The target is the YcgL domain-containing protein Q91_2157.

Target sequence: MSRVKEISCAIYKTAKRDGLYLYVKEQDDFSDVPVEVMQQFPVPEHVFDLELSAERSLAREDVLVVMKNLETQGFHLQMPPKNEDPIDTITLPDSLHG

Starting minibinder sequence: SDLELSPEELELWKRFIRRMRGVPGFFDQYKLAAETLDTMTNRELNKMYRSEARRLRRKYGVSAREFKRYVRRVALGELSPEAFRREMERRKQ

The two are predicted to dock like this:
């Protein structure tokens, strides 16, 4: 299945976390998005649409990975840059190591 | 078709997007667009423009003609991005 084709997607942001973006294949269709992901998008806000193909690049994502995720699972989640994350992630204190 | 931007208007639209990148309340929307801008096609840029025109009309009562003027003024530095945001907030009354 040589499917280096164009895939349309709609991109959404969330007020809960700056830099977190959700890609879906059709505007306002989140039916394939897992509940745990949608917990981060209680009021998803549309940003814009793209037509993806192997010939284009994206600023922070590998376009082929995004296309694969859209085709196989119906969504793609773009994580914010790594240095913007500490409070929303609970980690065990190192003092309990042992 | 009457919402399709000319080449000159597309350049103003791109400059508007870049200038709006850091405005509170518009931050994420234009930040991602500005990061993606170098790879967006004219068709995608026109689609985003039409979507934004519709959103501003619904939320703030801004006509398509008024939005085009705002885009130009911000792109050319005649209206600051922050002044544009304040004008939109004023319209919500």
């Amino acid at each position: 299945m040589s499917r280096v084709k164009e895939i349309s997607c709609a991109i959404y942001k969330t007020a809960k976390r700056d830099g977190l973006y959700l890609y879906v294949k059709e505007q306002d269709d989140f039916s394939d998005v897992p509940v745990e992901v949608m917990q981060q998008f209680p009021v998803p806000e549309h940003v814009f649409d793209l037509e993806l193909s192997a010939e284009r690049s994206l600023a922070r994502e590998d376009v082929l990975v995004v296309m694969k995720n859209l085709e196989t699972q119906g969504f793609h989640l773009q994580m914010p840059p790594k240095n913007e994350d500490p409070i929303d992630t609970i980690t065990l204190p190192d003092s309990l190591h042992g | 078709s009457d919402l399709e931007l000319s080449p000159e208007e597309l350049e103003l639209w791109k400059r508007f997007i870049r200038r709006m990148r850091g405005v509170p309340g518009f931050f994420d929307q234009y930040k991602l667009a500005a990061e993606t801008l170098d790879t967006m096609t004219n068709r995608e840029l026109n689609k985003m423009y039409r979507s934004e025109a519709r959103r501003l009309r619904r939320k703030y009562g801004v006509s398509a003609r008024e939005f085009k003027r705002y885009v130009r003024r911000v792109a050319l530095g005649e209206l600051s991005p922050e002044a544009f945001r304040r004008e939109m907030e004023r319209r919500k009354q």

All structures and binding effects here are computed estimates that only experiments could confirm.

## Trial 1: F27K and E44F

Q: If built, would the F27K/E44F variant bind better than the starting design, the initial reference?

A: Probably not; it is predicted to fall far short. In the reference, binder Phe27 makes no steady target contact, while Glu44 in helix 3 touches target Leu50, hydrogen-bonds to the Glu51 backbone and forms a salt bridge with Arg56. Phenylalanine cannot supply those polar bonds, but the variant has no reliable placement and neither mutation is isolated.

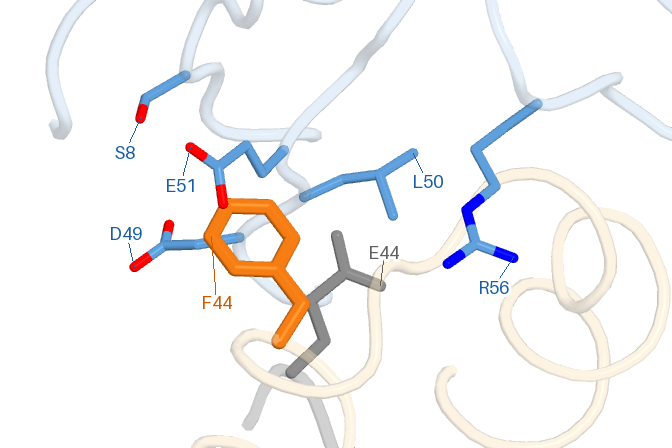
E44F, old side chain gray and new orange, with target Leu50, Glu51 and Arg56 in blue. Each close-up shows one of several predicted models, with close polar atoms joined by dashes; only those that persist from model to model count as bonds in the text.

## Trial 2: M40D and E44A

Q: Do M40D and E44A leave affinity intact?

A: No, predicted affinity drops sharply, and the binding arrangement becomes uncertain. The binder's loop residue Met40 rests on target Phe48 and Leu50 in the reference. Aspartate would bring charge to that oily patch, and alanine removes binder Glu44's salt bridge; either could be responsible.

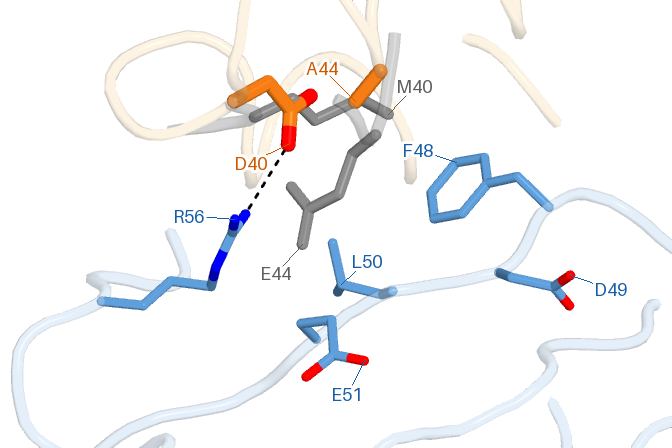
M40D and E44A with target Phe48, Leu50 and Arg56.

## Trial 3: L32V

Q: L32V would impair recognition of the target. True?

A: True, modelled recognition is impaired. Leu32 in binder helix 2 nestles against target Ile11, Tyr21 and Phe48. The shorter valine may not reach them, though no dependable complex emerges to show this.

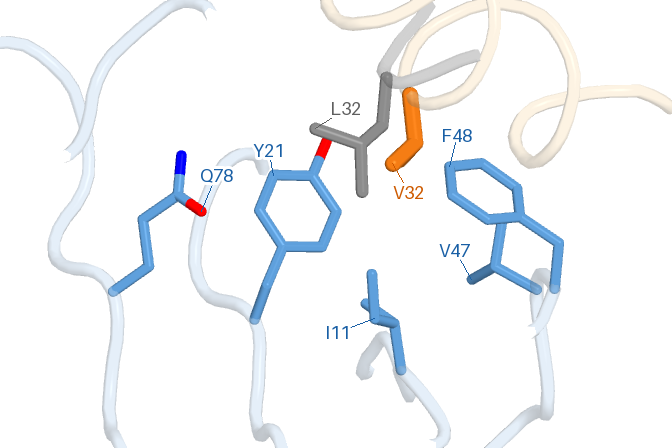
L32V with target Ile11, Tyr21 and Phe48.

## Trial 4: D28S

Q: Does D28S damage binding?

A: It doesn't; predicted binding improves greatly, and this variant becomes the reference. Asp28 in binder helix 2 touches target Lys13 and makes a backbone hydrogen bond to Tyr21, but lies near the negative Asp18. Serine probably relieves that repulsion, and it hydrogen-bonds to Lys13 instead of Tyr21. The backbones of binder Gly25 and Phe26 also gain bonds to target Lys13, and binder Arg55 pairs with target Glu45.

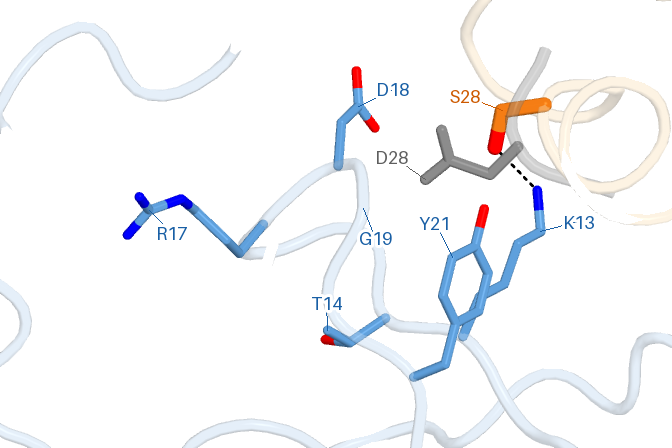
D28S with target Lys13, Asp18 and Tyr21.

## Trial 5: L3D and A33L

Q: With L3D and A33L, is binding lost?

A: Yes, computed binding declines steeply. Binder loop position 3 has no steady target contact either way, and position 33 in helix 2 still meets target Phe48. Binder Glu44 and Lys47 lose their packing against target Leu50 and Asp49, respectively. Leucine's bulk may push helix 3 away, although L3D could also contribute.

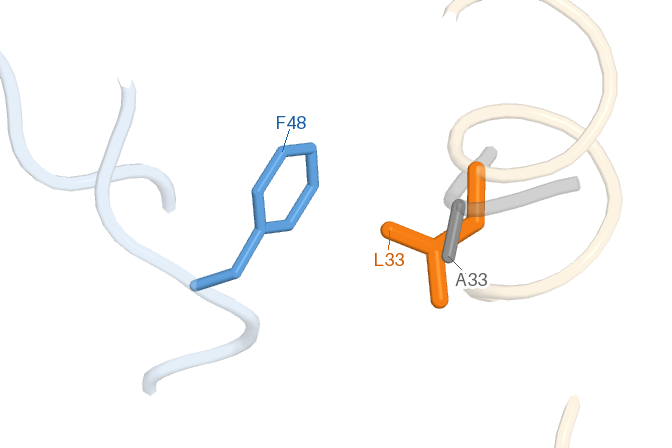
A33L with target Phe48.

## Trial 6: A33Y

Q: Assuming the A33Y variant were built, would it outbind the reference?

A: Probably not; it is predicted to be much weaker. Tyrosine keeps alanine's contact with target Phe48, touches Val47 and hydrogen-bonds to its backbone. However, binder Met40 and Glu44 lose target Leu50, and binder Thr39 loses its bond to target Ser57. A small residue here seems to let the rest of the interface close.

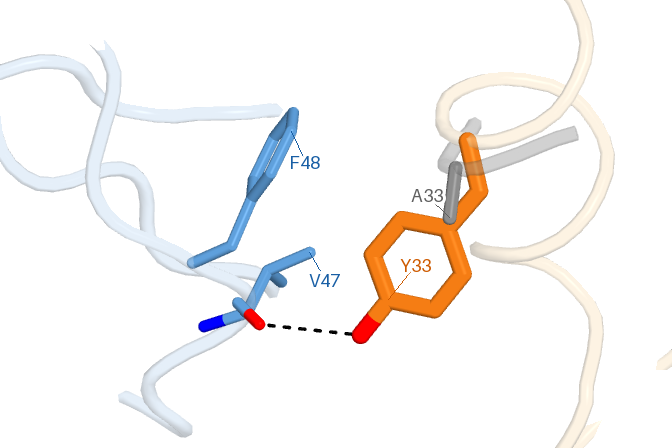
A33Y with target Val47 and Phe48.

## Trial 7: F27L

Q: Does F27L leave affinity intact?

A: No, expected affinity drops substantially. The binder's loop residue Phe27 only grazes target Lys13, and leucine makes no lasting contact. The backbone bonds from binder Gly25 and Phe26 to Lys13 vanish, as does binder Arg55's salt bridge, suggesting that the ring supports the loop's shape.

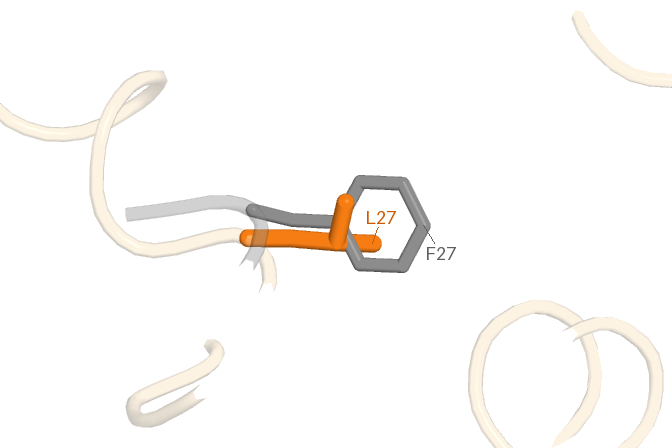
F27L, with no target residue close enough to draw.

## Trial 8: M20L

Q: M20L would impair recognition. True?

A: True, recognition is predicted to weaken. Neither side chain at this site in binder helix 1 steadily touches the target. Binder Gly25 and Arg55 nevertheless lose their links to target Lys13 and Glu45, so the effect may pass through the binder's own packing.

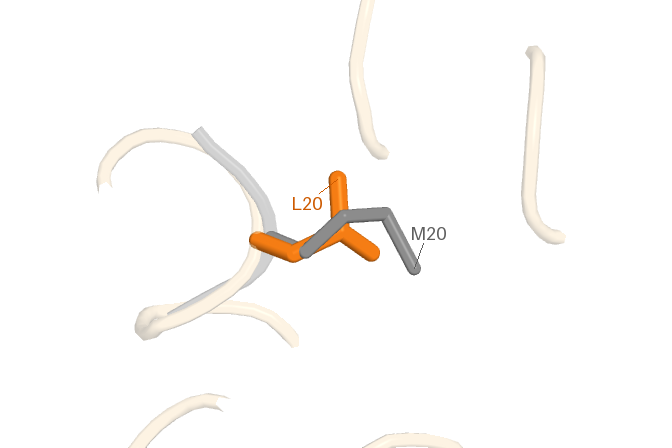
M20L, with no target residue near enough to show.

## Trial 9: M48I

Q: Does M48I damage binding?

A: It does; modelled binding suffers badly, and the binder cannot be placed reliably. Met48 in binder helix 3 lies against target Phe48 in the reference. Isoleucine is also hydrophobic, but its branched shape may lack methionine's flexible reach.

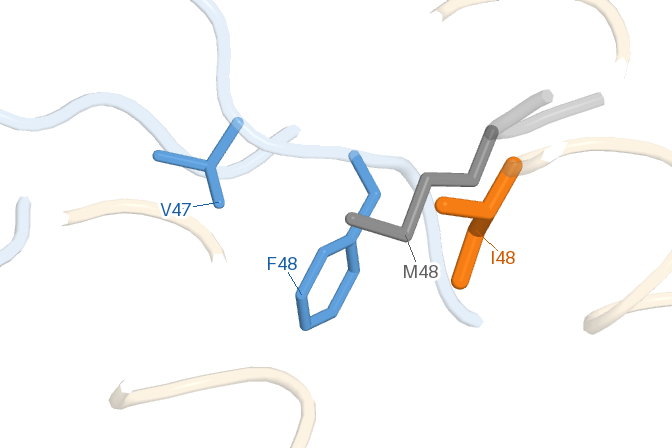
M48I with target Val47 and Phe48.

## Trial 10: T36N

Q: With T36N, is binding lost?

A: No, a gain is predicted, and T36N joins D28S in the reference. Thr36 in binder helix 2 touches target Leu50, whereas asparagine hydrogen-bonds to the backbone of target Ala59. Its amide appears well suited to the polar main chain of this target loop. Binder Gln29 meanwhile loses its packing against target Lys13.

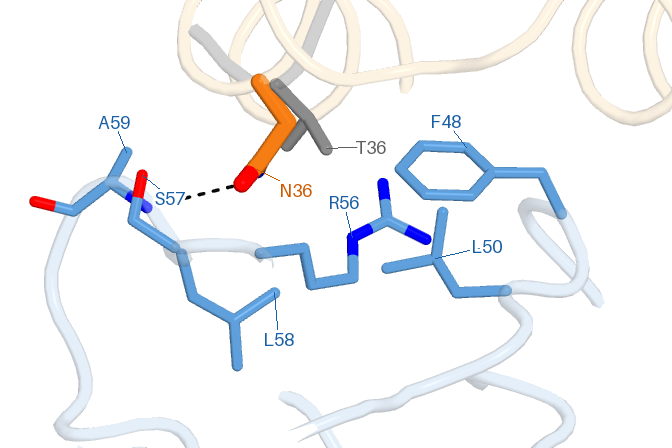
T36N with target Leu50 and Ala59.

## Trial 11: L32E and E52L

Q: If built, would the L32E/E52L variant beat the reference?

A: Probably not; predicted binding is far poorer, with no trustworthy arrangement. Glutamate would put a charge where binder Leu32 meets target Ile11, Tyr21 and Phe48. Glu52 in binder helix 3 merely brushes target Val47, making L32E the likelier cause, though the two are not separated.

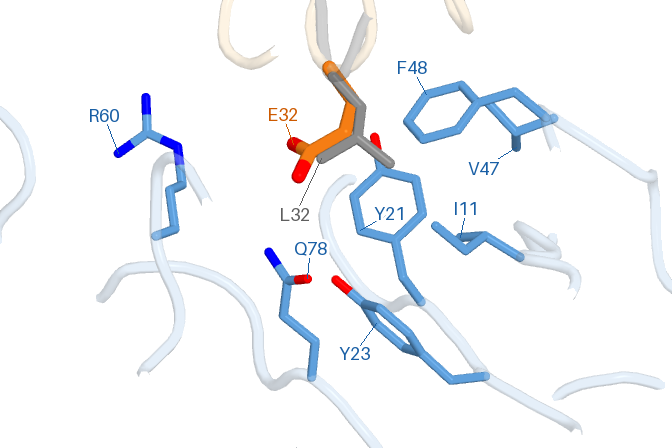
L32E with target Ile11, Tyr21 and Phe48.

## Trial 12: T39S

Q: Does T39S leave affinity intact?

A: Yes, computed affinity is about the same, and the reference keeps Thr39 in helix 2. Serine preserves the backbone-mediated bonds with target Arg56 and Ser57 and adds a hydrogen bond to Arg56. Both side chains carry a hydroxyl, and threonine's methyl seems dispensable.

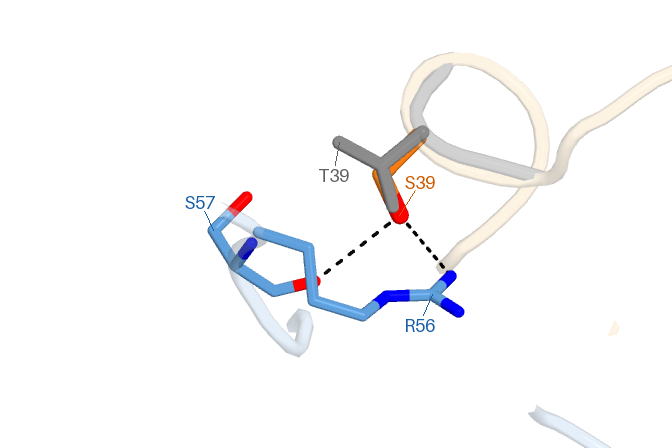
T39S with target Arg56 and Ser57.

## Trial 13: S28Y

Q: S28Y would impair recognition. True?

A: True, and the predicted impairment is large. Tyrosine lies against target Asp18, Gly19 and Tyr21 and hydrogen-bonds to Glu84, but gives up serine's bond to Lys13. A compact partner for that lysine apparently matters more than broader contact.

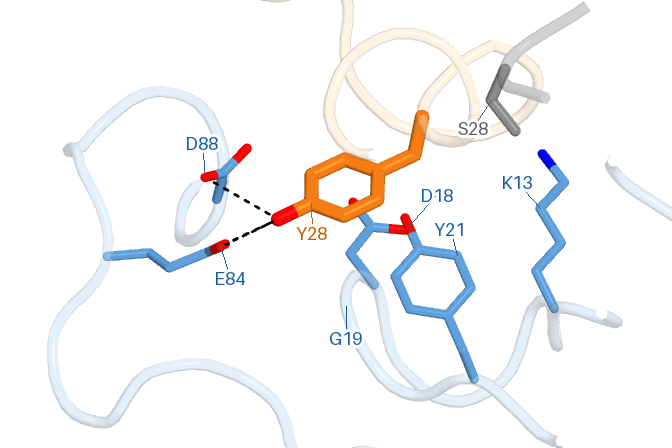
S28Y with target Lys13, Asp18, Tyr21 and Glu84.

## Trial 14: F26D and L32Y

Q: Do F26D and L32Y damage binding?

A: They don't; predicted binding improves, and both enter the reference. Binder Tyr32 keeps target Tyr21 and Phe48, trades Ile11 for Leu50 and hydrogen-bonds to Tyr23, plausibly suiting an aromatic site with a polar edge. In the binder loop, Asp26 loses Phe26's backbone bond to target Lys13, while binder Gly25 gains one to target Asp18. Neither mutation can take the credit alone.

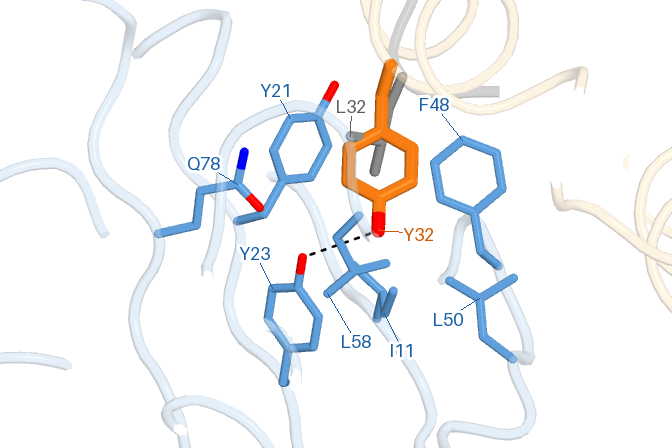
L32Y with target Tyr21, Tyr23, Phe48 and Leu50.

## Trial 15: E35W

Q: With E35W, is binding lost?

A: Yes, modelled binding declines severely, leaving the binder's placement unresolved. Glu35 in binder helix 2 lies against target Arg60 and forms a salt bridge with it. Tryptophan removes the complementary charge and may also be too bulky.

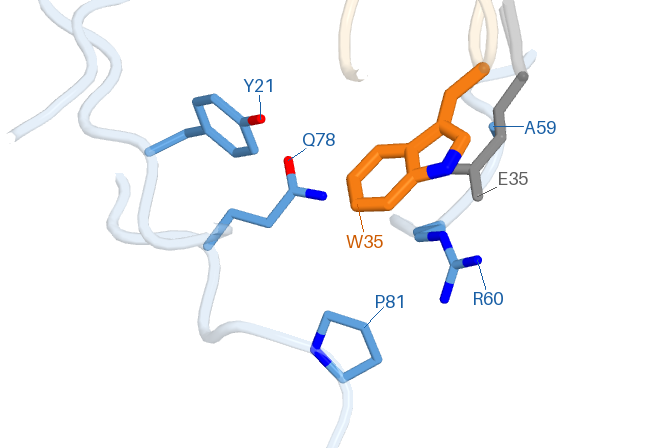
E35W with target Tyr21, Ala59 and Arg60.

## Trial 16: S28T and Y32Q

Q: Assuming the S28T/Y32Q variant were built, would it outbind the reference?

A: Probably not; it is expected to fall far short. Binder Thr28 retains the bond to target Lys13. Binder Gln32 still touches target Tyr21 and Phe48 and bonds to Gln78, but loses Leu50 and Tyr23. The missing ring is a plausible cause, although threonine's added methyl may contribute.

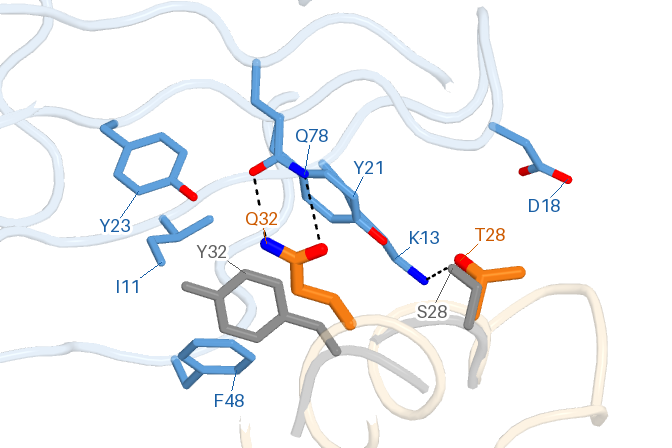
S28T and Y32Q with target Lys13, Tyr21, Tyr23, Phe48 and Gln78.

## Trial 17: N36V and T39D

Q: Do N36V and T39D leave affinity intact?

A: No, predicted affinity drops greatly. Binder Val36 touches target Phe48 but loses asparagine's bond to Ala59. Binder Asp39 makes a backbone bond to target Arg56 but loses the bond to Ser57. Both mutations remove hydrogen-bond donors, which this target loop's backbone seems to favor.

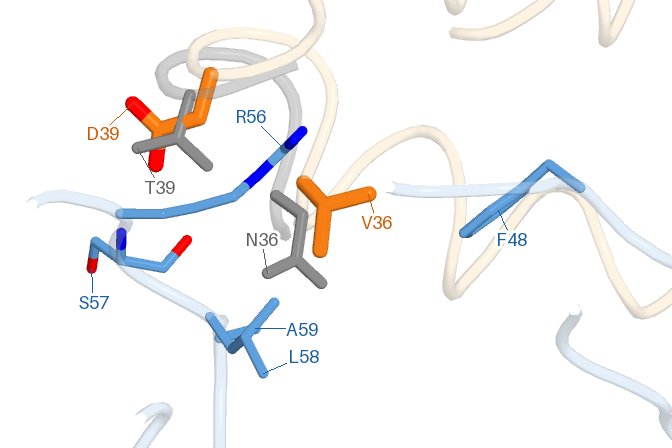
N36V and T39D with target Phe48, Arg56, Ser57 and Ala59.

## Trial 18: Y32A

Q: Y32A would impair recognition. True?

A: True, computed recognition is much worse. Alanine still touches target Tyr21 and Phe48 but loses Leu50 and the hydrogen bond to Tyr23. This single mutation supports the importance of binder Tyr32, whose site a methyl group probably leaves underfilled.

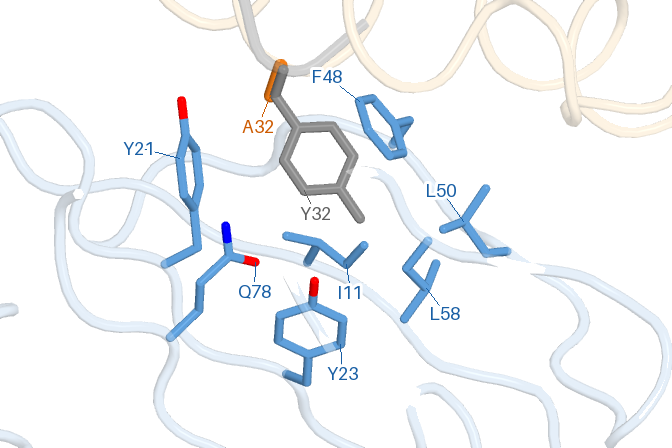
Y32A with target Tyr21, Tyr23, Phe48 and Leu50.

## Trial 19: Q29K

Q: Does Q29K damage binding?

A: It does; predicted binding suffers heavily. Gln29 in binder helix 2 hydrogen-bonds to target Lys13 and sits against it, Val47 and Phe48. Lysine keeps only Val47 and bonds to the target's His46 backbone, while binder Gly25 loses its bonds to target Lys13 and Asp18. Repulsion from Lys13 may drive the shift.

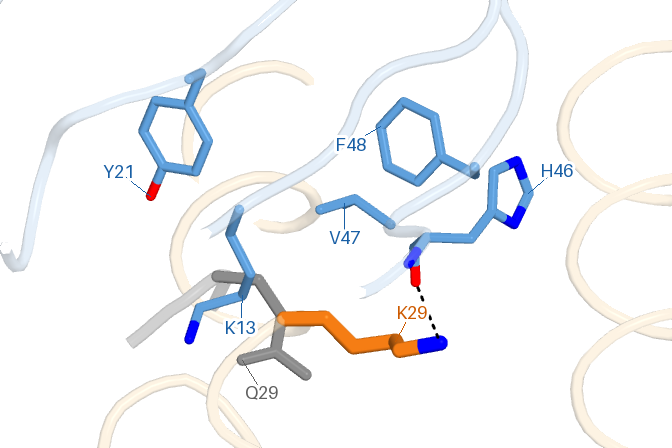
Q29K with target Lys13, His46, Val47 and Phe48.

## The overall best design

The best design carries F26D, D28S, L32Y and T36N and is predicted to bind far better than the start, with a confidently modelled interface.

Final sequence: SDLELSPEELELWKRFIRRMRGVPGDFSQYKYAAENLDTMTNRELNKMYRSEARRLRRKYGVSAREFKRYVRRVALGELSPEAFRREMERRKQ

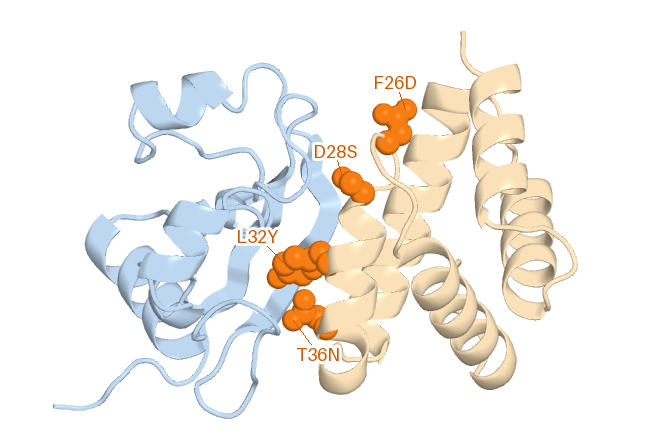
The final complex, target pale blue and binder pale orange, with side chains that differ from the start as orange spheres.

The predictions favor a binder that covers the target's hydrophobic strand surface around Tyr21, Phe48 and Leu50. On the binder, that means tyrosine at 32, a small alanine at 33, and methionine at 48 and probably 40. Around this core they favor polar partners: binder Ser28 and Gln29 for target Lys13, binder Glu35 and Glu44 for target Arg60 and Arg56, and binder Asn36 plus a hydroxyl at 39 for the target backbone at Ala59 and Ser57.

They disfavor bulk at binder positions 28 and 33, small side chains at 32, branching at 48, and like charges near target Asp18 or Lys13. They also favor keeping binder Met20 and Phe27, which appear to support the interface while making little or no contact themselves.